The starting design was a 71-residue minibinder with three helices, set against the strands of a DUF493 domain-containing protein from Chloroflexota. All structures and binding outcomes here were computed, and none was measured.

Target sequence: MTEVDKSELRYPIVFPIKVIGLDEPDFEDFAVEIVRRHVPELLEENILSRLSSGEKYRSVSFQFIAESRAQVDELYAELTSHKRVLMIL

Starting design: QPLARAKRNLRRAERQAKPKSKQAFIEFLEFLIEEYGLAVEKYRNASAEFFQIHKDSKEAAEAMLARVKAE

Modelled complex:
């Protein structure tokens, strides 16, 4: 879970998030699907993924304009409800 | 307090991931440190808040990695 104090941010703001899990064949699609439910205008150029050096873990990074704290809170709540999400940065 | 929070978050991630081996957890921590480092550099001149949060989190992960390697 990232340490950012969402209550102190002034919205709208460009909000970064990295979603980390095991590198399974559909992990990127899984993370993207969740984020698109909360950010329907998510742009492909604002999605990047990286593998760990041993290729066991994958991070999927997103950047988007967050309109409110509620939007961010709801996204975090959904992401953390999934056991496949090991950590959010 | 941010460092203590970062350490609690890492301990929770360890429990949730339930790594099968010490080496798997070392790889996880090294990956987090790399990702936090990229964020630190991205925000160094863009956002003091995002810079500091990621820097504190990186330091917590480095401390955890050292502890795990010493065990």
């Amino acid at each position: 879970m990232t340490e950012v104090d969402k209550s102190e941010l002034r919205y709208p703001i460009v909000f970064p998030i990295k979603v980390i899990g095991l590198d399974e064949p559909d992990f990127e699609d899984f993370a993207v699907e969740i984020v698109r439910r909360h950010v329907p205008e998510l742009l492909e150029e604002n999605i990047l993924s990286r593998l760990s050096s041993g290729e066991k873990y994958r991070s999927v990074s997103f950047q988007f304009i967050a309109e409110s704290r509620a939007q961010v809170d709801e996204l975090y709540a959904e992401l953390t409800s999934h056991k496949r999400v090991l950590m959010i940065l | 307090q941010p460092l203590a929070r970062a350490k609690r978050n890492l301990r929770r991630a360890e429990r949730q991931a339930k790594p099968k081996s010490k080496q798997a957890f070392i790889e996880f921590l090294e990956f987090l440190i790399e990702e936090y480092g990229l964020a630190v550099e991205k925000y160094r001149n863009a956002s003091a808040e995002f810079f500091q949060i990621h820097k504190d989190s990186k330091e917590a992960a480095e401390a955890m990695l050292a502890r795990v390697k010493a065990e």

The binder's second helix lay across the strands, with Phe31 among the target's Ile20, Tyr57 and their neighbours, and Glu35 paired with the target's Lys18 and Arg50. The first helix ran past target Leu86 and Met87, while Phe50 on the third met a hydrophobic patch around target Phe15. Each variant was compared with the template, meaning the best design up to that point.

The first mutation was phenylalanine 28 to leucine, in the second helix, where the ring had rested on target Tyr57 and Leu86. The variant's affinity was estimated to be higher than that of the starting design, and it became the template. Leu28 kept only the Tyr57 contact, while binder Arg5 reached target Asp73 and Tyr76, and binder Arg12 hydrogen-bonded to the backbone of target Val85. The smaller side chain may have let the helices settle differently.

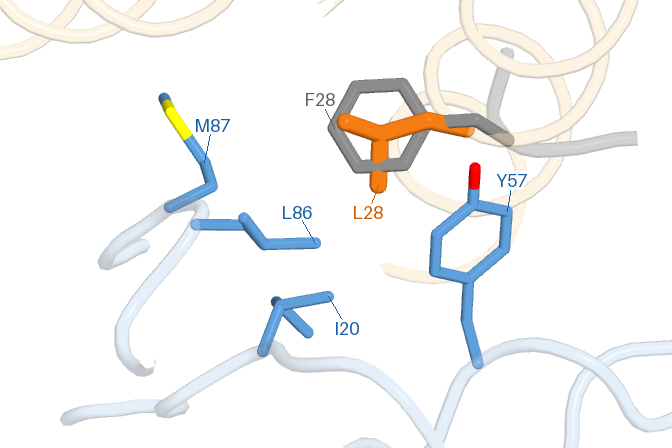
Phenylalanine 28 (gray) to leucine (orange), with target Ile20, Tyr57, Leu86 and Met87 in blue. Throughout, dashed lines are the polar contacts of just the one model drawn; the text goes by what most predictions agree on, which may be fewer bonds.

Alanine 13 to glycine removed a first-helix methyl group that had grazed target Leu86. Predicted binding worsened sharply, and alanine was kept. Gly13 lay at the margin of target Leu86 and Met87, and binder Arg5 lost its hold on target Asp73 and Tyr76. So light an original contact hardly explained the loss; glycine's flexibility probably destabilized the helix.

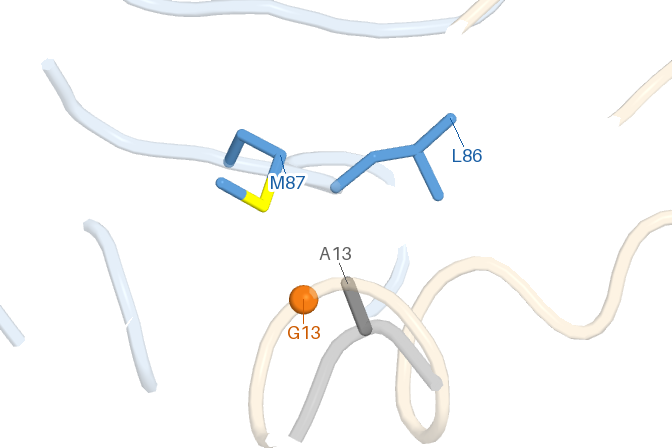
Alanine 13 to glycine, beside target Leu86 and Met87.

One turn earlier, asparagine 9 to alanine shortened a side chain that lay against target Met87. The change decreased the computed affinity and was set aside. Ala9 still touched Met87, but binder Arg5 again parted from target Asp73 and Tyr76. The larger, polar amide may have helped position the first helix.

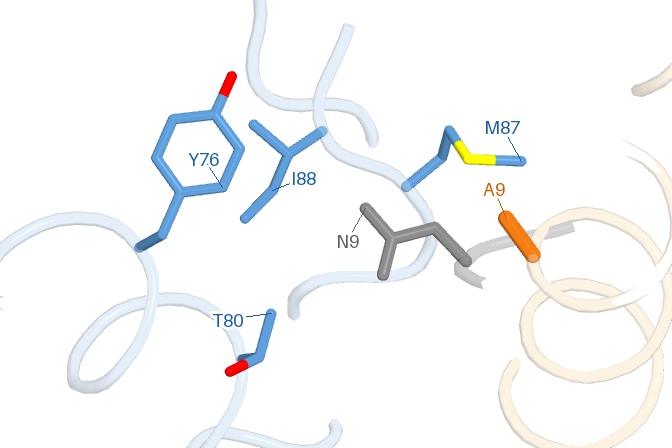
Asparagine 9 to alanine, with target Tyr76, Thr80, Met87 and Ile88.

Glutamine 1 to lysine altered the binder's N-terminal residue, which had leaned on target Lys6. For this variant the predicted affinity declined, so glutamine stayed. Lys1 found no lasting partner, possibly because its positive charge was repelled by that target lysine.

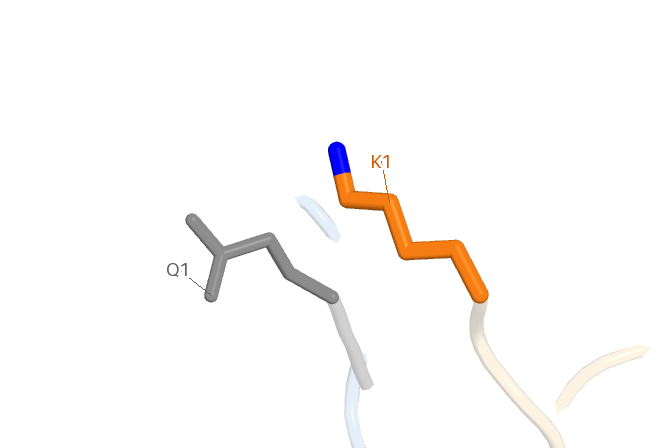
Glutamine 1 to lysine, with the old binder laid onto the new pose and no target residue near enough to draw.

Alanine 24 to aspartate changed a second-helix residue whose backbone hydrogen-bonded to target Tyr57. Set against the template, the variant was indistinguishable in modelled binding and was not adopted. Asp24 kept the bond and touched target Lys56. The pose shifted, and binder Arg5 exchanged target Asp73 for Glu3 as its salt-bridge partner, so gains and losses may have cancelled.

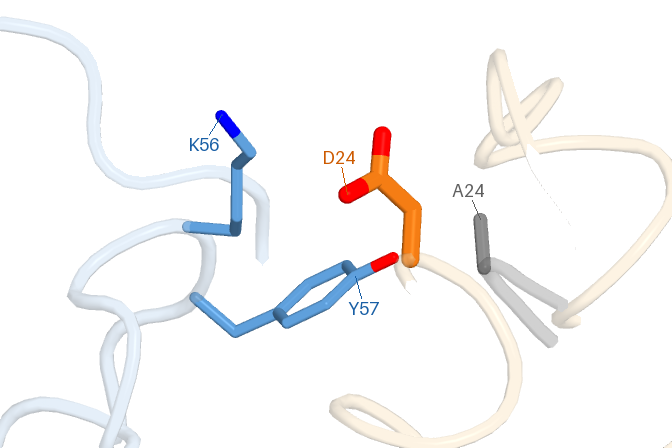
Alanine 24 to aspartate, next to target Lys56 and Tyr57.

Phenylalanine 31 to aspartate replaced the ring in the middle of the second helix, which had been surrounded by target Ile20, Leu51, Ser52, Tyr57, Arg58 and Ser59. Affinity was estimated to be far lower than the template's, and the mutation was dropped. The variant could not be placed reliably on the target. A short, charged side chain presumably could not cover the same surface and would have been costly to bury.

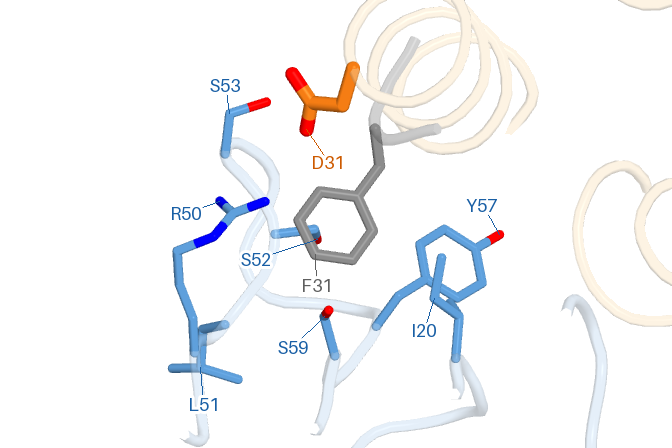
Phenylalanine 31 to aspartate, among target residues including Ile20, Leu51, Ser52, Tyr57 and Ser59.

Alanine 17 to valine enlarged a first-helix residue that had no consistent target contact in the template. Predicted binding improved, and this variant, carrying Leu28 and Val17, became the template. Val17 rested on target Leu86, binder Gln16 hydrogen-bonded to the backbone of target Lys83, and binder Ala24 met target Lys56. The added methyl groups likely closed a gap beside the hydrophobic leucine.

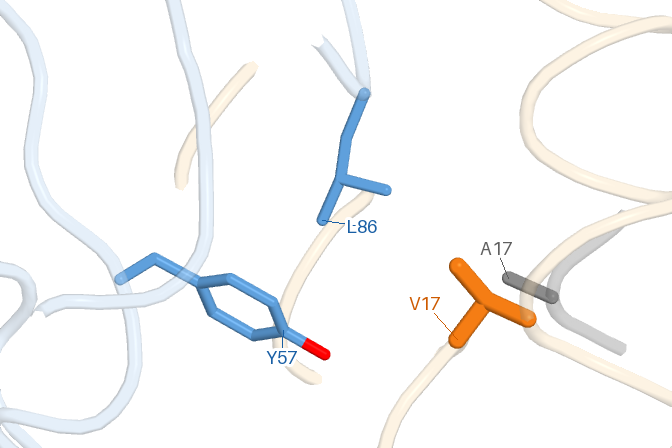
Alanine 17 to valine, with target Tyr57 and Leu86.

Glutamine 1 to aspartate put an acid at the binder's N terminus, where the backbone now hydrogen-bonded to target Asp5. The change did not appreciably alter the computed affinity, and the template stood. Asp1 only brushed target Arg69. Taken with the lysine variant, this suggested that the position tolerated negative charge better than positive.

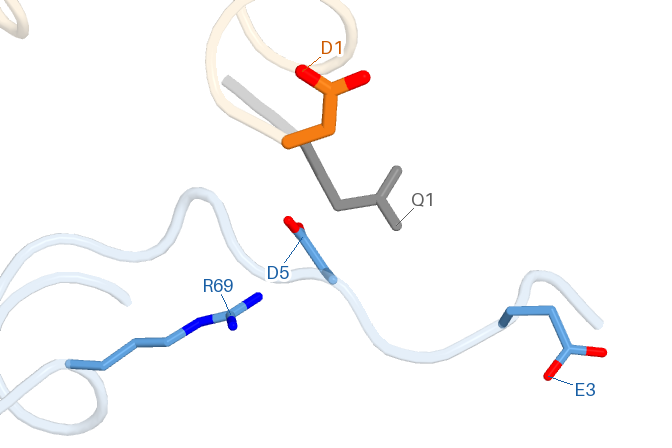
Glutamine 1 to aspartate, near target Glu3, Asp5 and Arg69.

Leucine 38 to aspartate replaced a second-helix side chain that lay along target Arg50. The predicted affinity held steady, and leucine was retained. Asp38 formed a salt bridge with that arginine, and binder Glu35 also pressed against it. An ion pair must pay for displacing water, so it may have been worth no more than the packing it replaced.

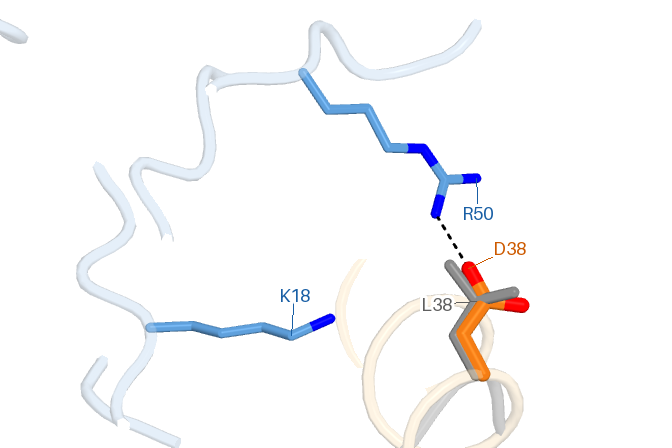
Leucine 38 to aspartate, with target Lys18 and Arg50.

Asparagine 9 to glutamine lengthened the amide lying on target Met87. Compared with the template, modelled binding was much the same, and asparagine stayed. Gln9 touched target Met87 and Ile88 and hydrogen-bonded to the latter's backbone. Since alanine had fared worse, the position seemed to favor an amide, with either length acceptable.

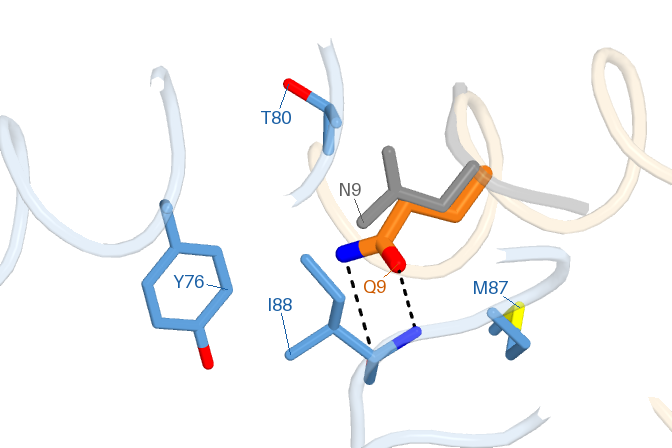
Asparagine 9 to glutamine, beside target Tyr76, Thr80, Met87 and Ile88.

Glutamate 34 to tyrosine exchanged a second-helix acid, salt-bridged to target Arg50, for an aromatic ring. Affinity was estimated to be close to that of the template, which remained in place. Tyr34 made only glancing contact with the arginine. The bridge apparently contributed little, perhaps because binder Glu35 also engaged that residue.

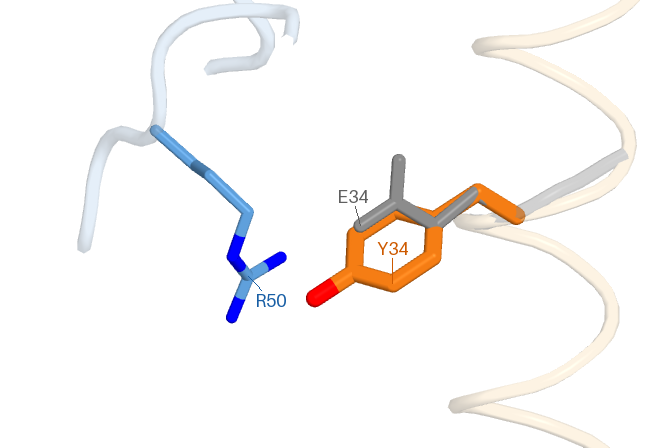
Glutamate 34 to tyrosine, beside target Arg50.

Leucine 32 to threonine placed a smaller, beta-branched residue in the second helix, where leucine had contacted target Ile20 and Met87. Computed binding improved, and Thr32 joined Leu28 and Val17 in the template. It sat against target Leu89. Elsewhere, binder Asn9 hydrogen-bonded to the backbone of target Ile88, binder Ala13 met target Met87, and binder Glu27 paired with target Lys56. Less bulk may have allowed the first helix closer to the strand.

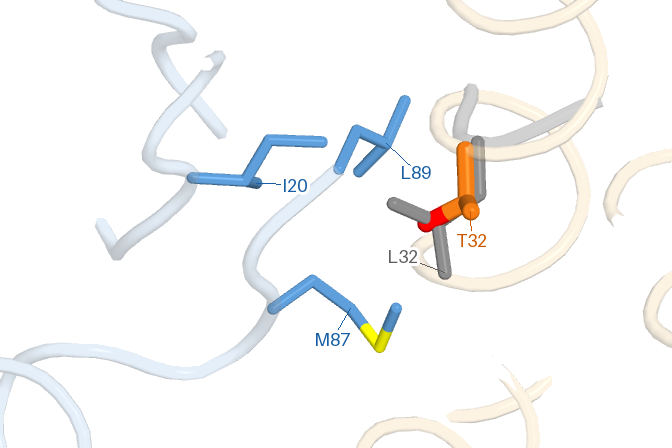
Leucine 32 to threonine, with target Ile20, Met87 and Leu89.

Leucine 3 to phenylalanine changed a residue early in the first helix that had no stable target contact. The mutation left the predicted affinity essentially unaltered and was not kept. Phe3 found no partner either, although binder Thr32 now touched target Met87. The ring probably lay outside the interface.

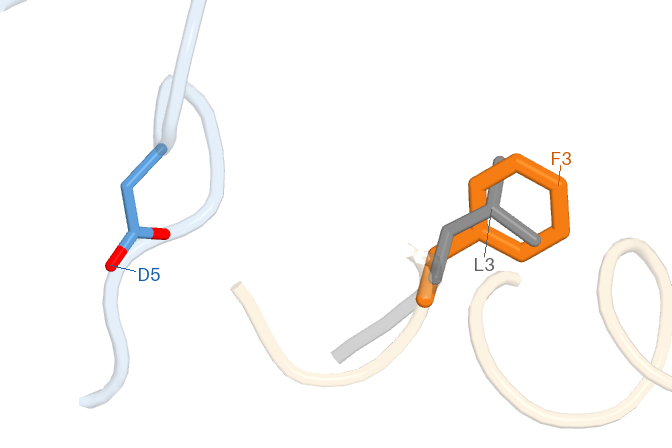
Leucine 3 to phenylalanine, near target Asp5.

Glutamate 34 to leucine substituted an aliphatic side chain for the acid paired with target Arg50. The modelled affinity held steady, and glutamate stayed. Leu34 had no persistent target contact, while the backbone of binder Glu35 gained a hydrogen bond to target Lys18. As with tyrosine, the salt bridge appeared dispensable.

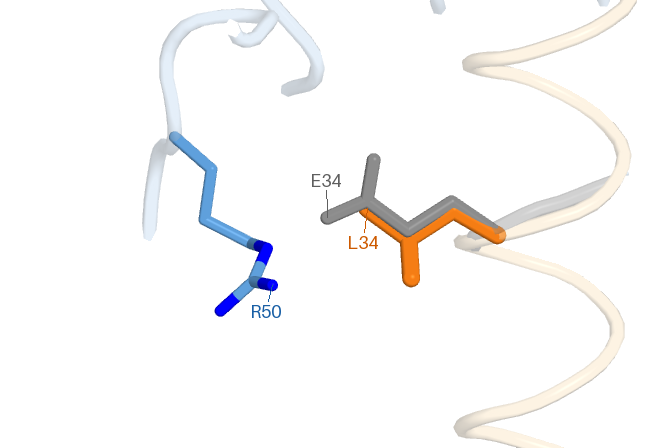
Glutamate 34 to leucine, with target Arg50.

Leucine 38 to isoleucine moved the branch point of the side chain resting on target Arg50. Predicted binding could not be told apart from the template's, so leucine remained. Ile38 kept the same contact, and binder Glu49 reached target Leu9. With aspartate also tolerated, this position seemed undemanding in shape and charge.

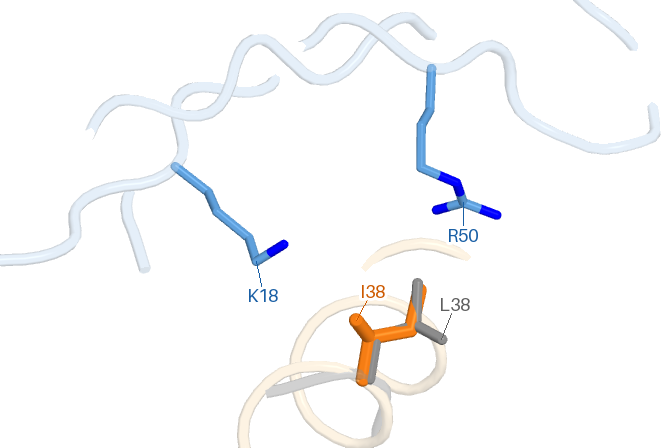
Leucine 38 to isoleucine, beside target Lys18 and Arg50.

Arginine 5 to phenylalanine replaced a first-helix residue that formed a salt bridge with Asp73 and lay on Tyr76, both in a target helix. Affinity was estimated to be near the template's, and arginine was kept. Phe5 nestled against target Tyr76 and Ile88, while binder Asn9 and Glu27 lost their polar links to target Ile88 and Lys56. Hydrophobic packing may have offset the lost interactions.

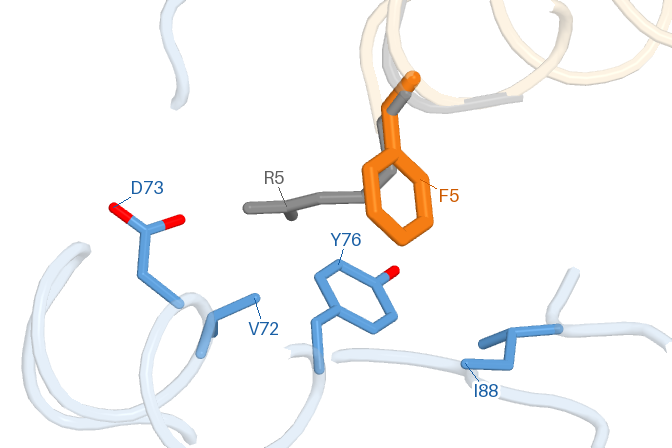
Arginine 5 to phenylalanine, with target Val72, Asp73, Tyr76 and Ile88.

Threonine 32 to valine swapped a hydroxyl for a methyl on the residue touching target Leu89. Computed binding held, and threonine stayed. Val32 contacted target Met87 as well as Leu89, but binder Ala13 and Leu28 came away from that methionine, and Leu28 also left target Leu86. Threonine's advantage over leucine therefore probably came from its compact, branched shape rather than its hydroxyl.

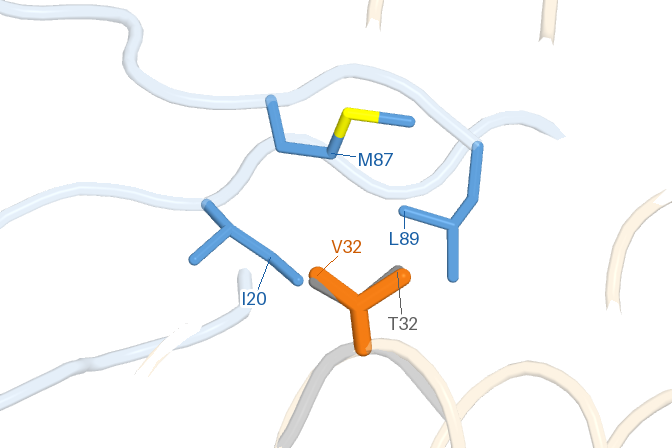
Threonine 32 to valine, among target Ile20, Met87 and Leu89.

Proline 2 to arginine altered the start of the first helix, where proline had touched target Ser7. The change made little difference to the predicted affinity and was not carried forward. Arg2 reached target Phe15 instead, and binder Glu27 lost its salt bridge with target Lys56, apparently an even exchange.

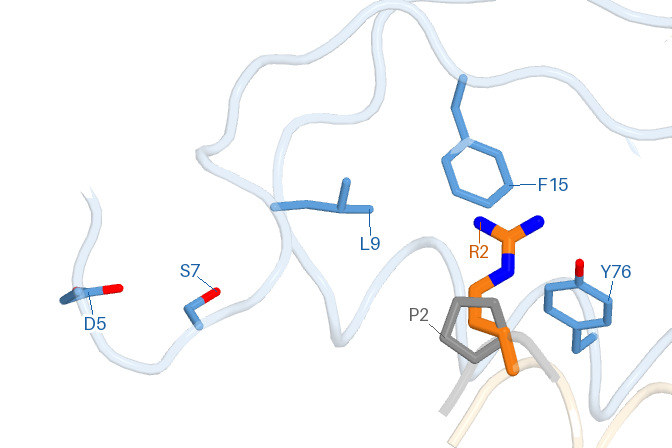
Proline 2 to arginine, with target Asp5, Ser7, Leu9, Phe15 and Tyr76.

The best design of the series combined phenylalanine 28 to leucine, alanine 17 to valine and leucine 32 to threonine. Its predicted binding was far better than that of the starting design, and its interface was modelled with confidence.

Final design: QPLARAKRNLRRAERQVKPKSKQAFIELLEFTIEEYGLAVEKYRNASAEFFQIHKDSKEAAEAMLARVKAE

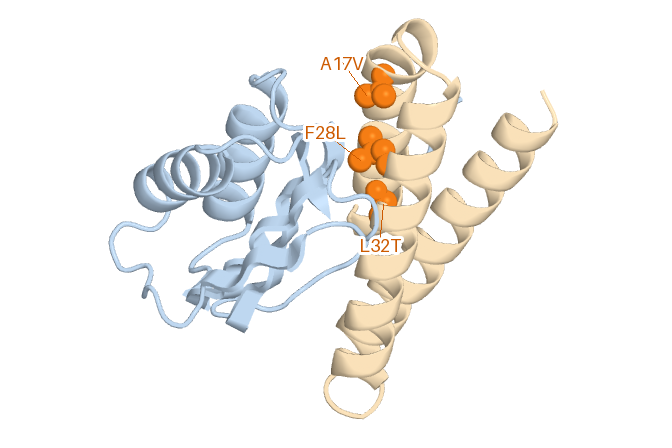
The final complex, with the target in pale blue, the binder in pale orange, and binder Val17, Leu28 and Thr32 as orange spheres.

Overall, the predictions favored a close hydrophobic fit over the target's strands. The binder's Phe31 appeared to anchor it between target Ile20 and Tyr57. Along target Leu86, Met87 and Leu89, moderate side chains did best on the binder: valine over alanine at 17, leucine over phenylalanine at 28, and threonine or valine over leucine at 32. The first helix was best served by alanine at 13 and an amide at 9. Binder Glu35, paired with target Lys18 and Arg50, and binder Phe50, on the patch around target Phe15, sat in both the starting and final interfaces but were never varied.

The predictions disfavored aspartate at binder position 31 and glycine at 13 most strongly, followed by alanine at 9 and lysine at 1. Positions 2, 3, 5, 24, 34 and 38 accepted the mutations tried without a clear gain, and adding or removing a salt bridge at 5, 34 or 38 mattered less to predicted affinity than side-chain size at the centre of the interface.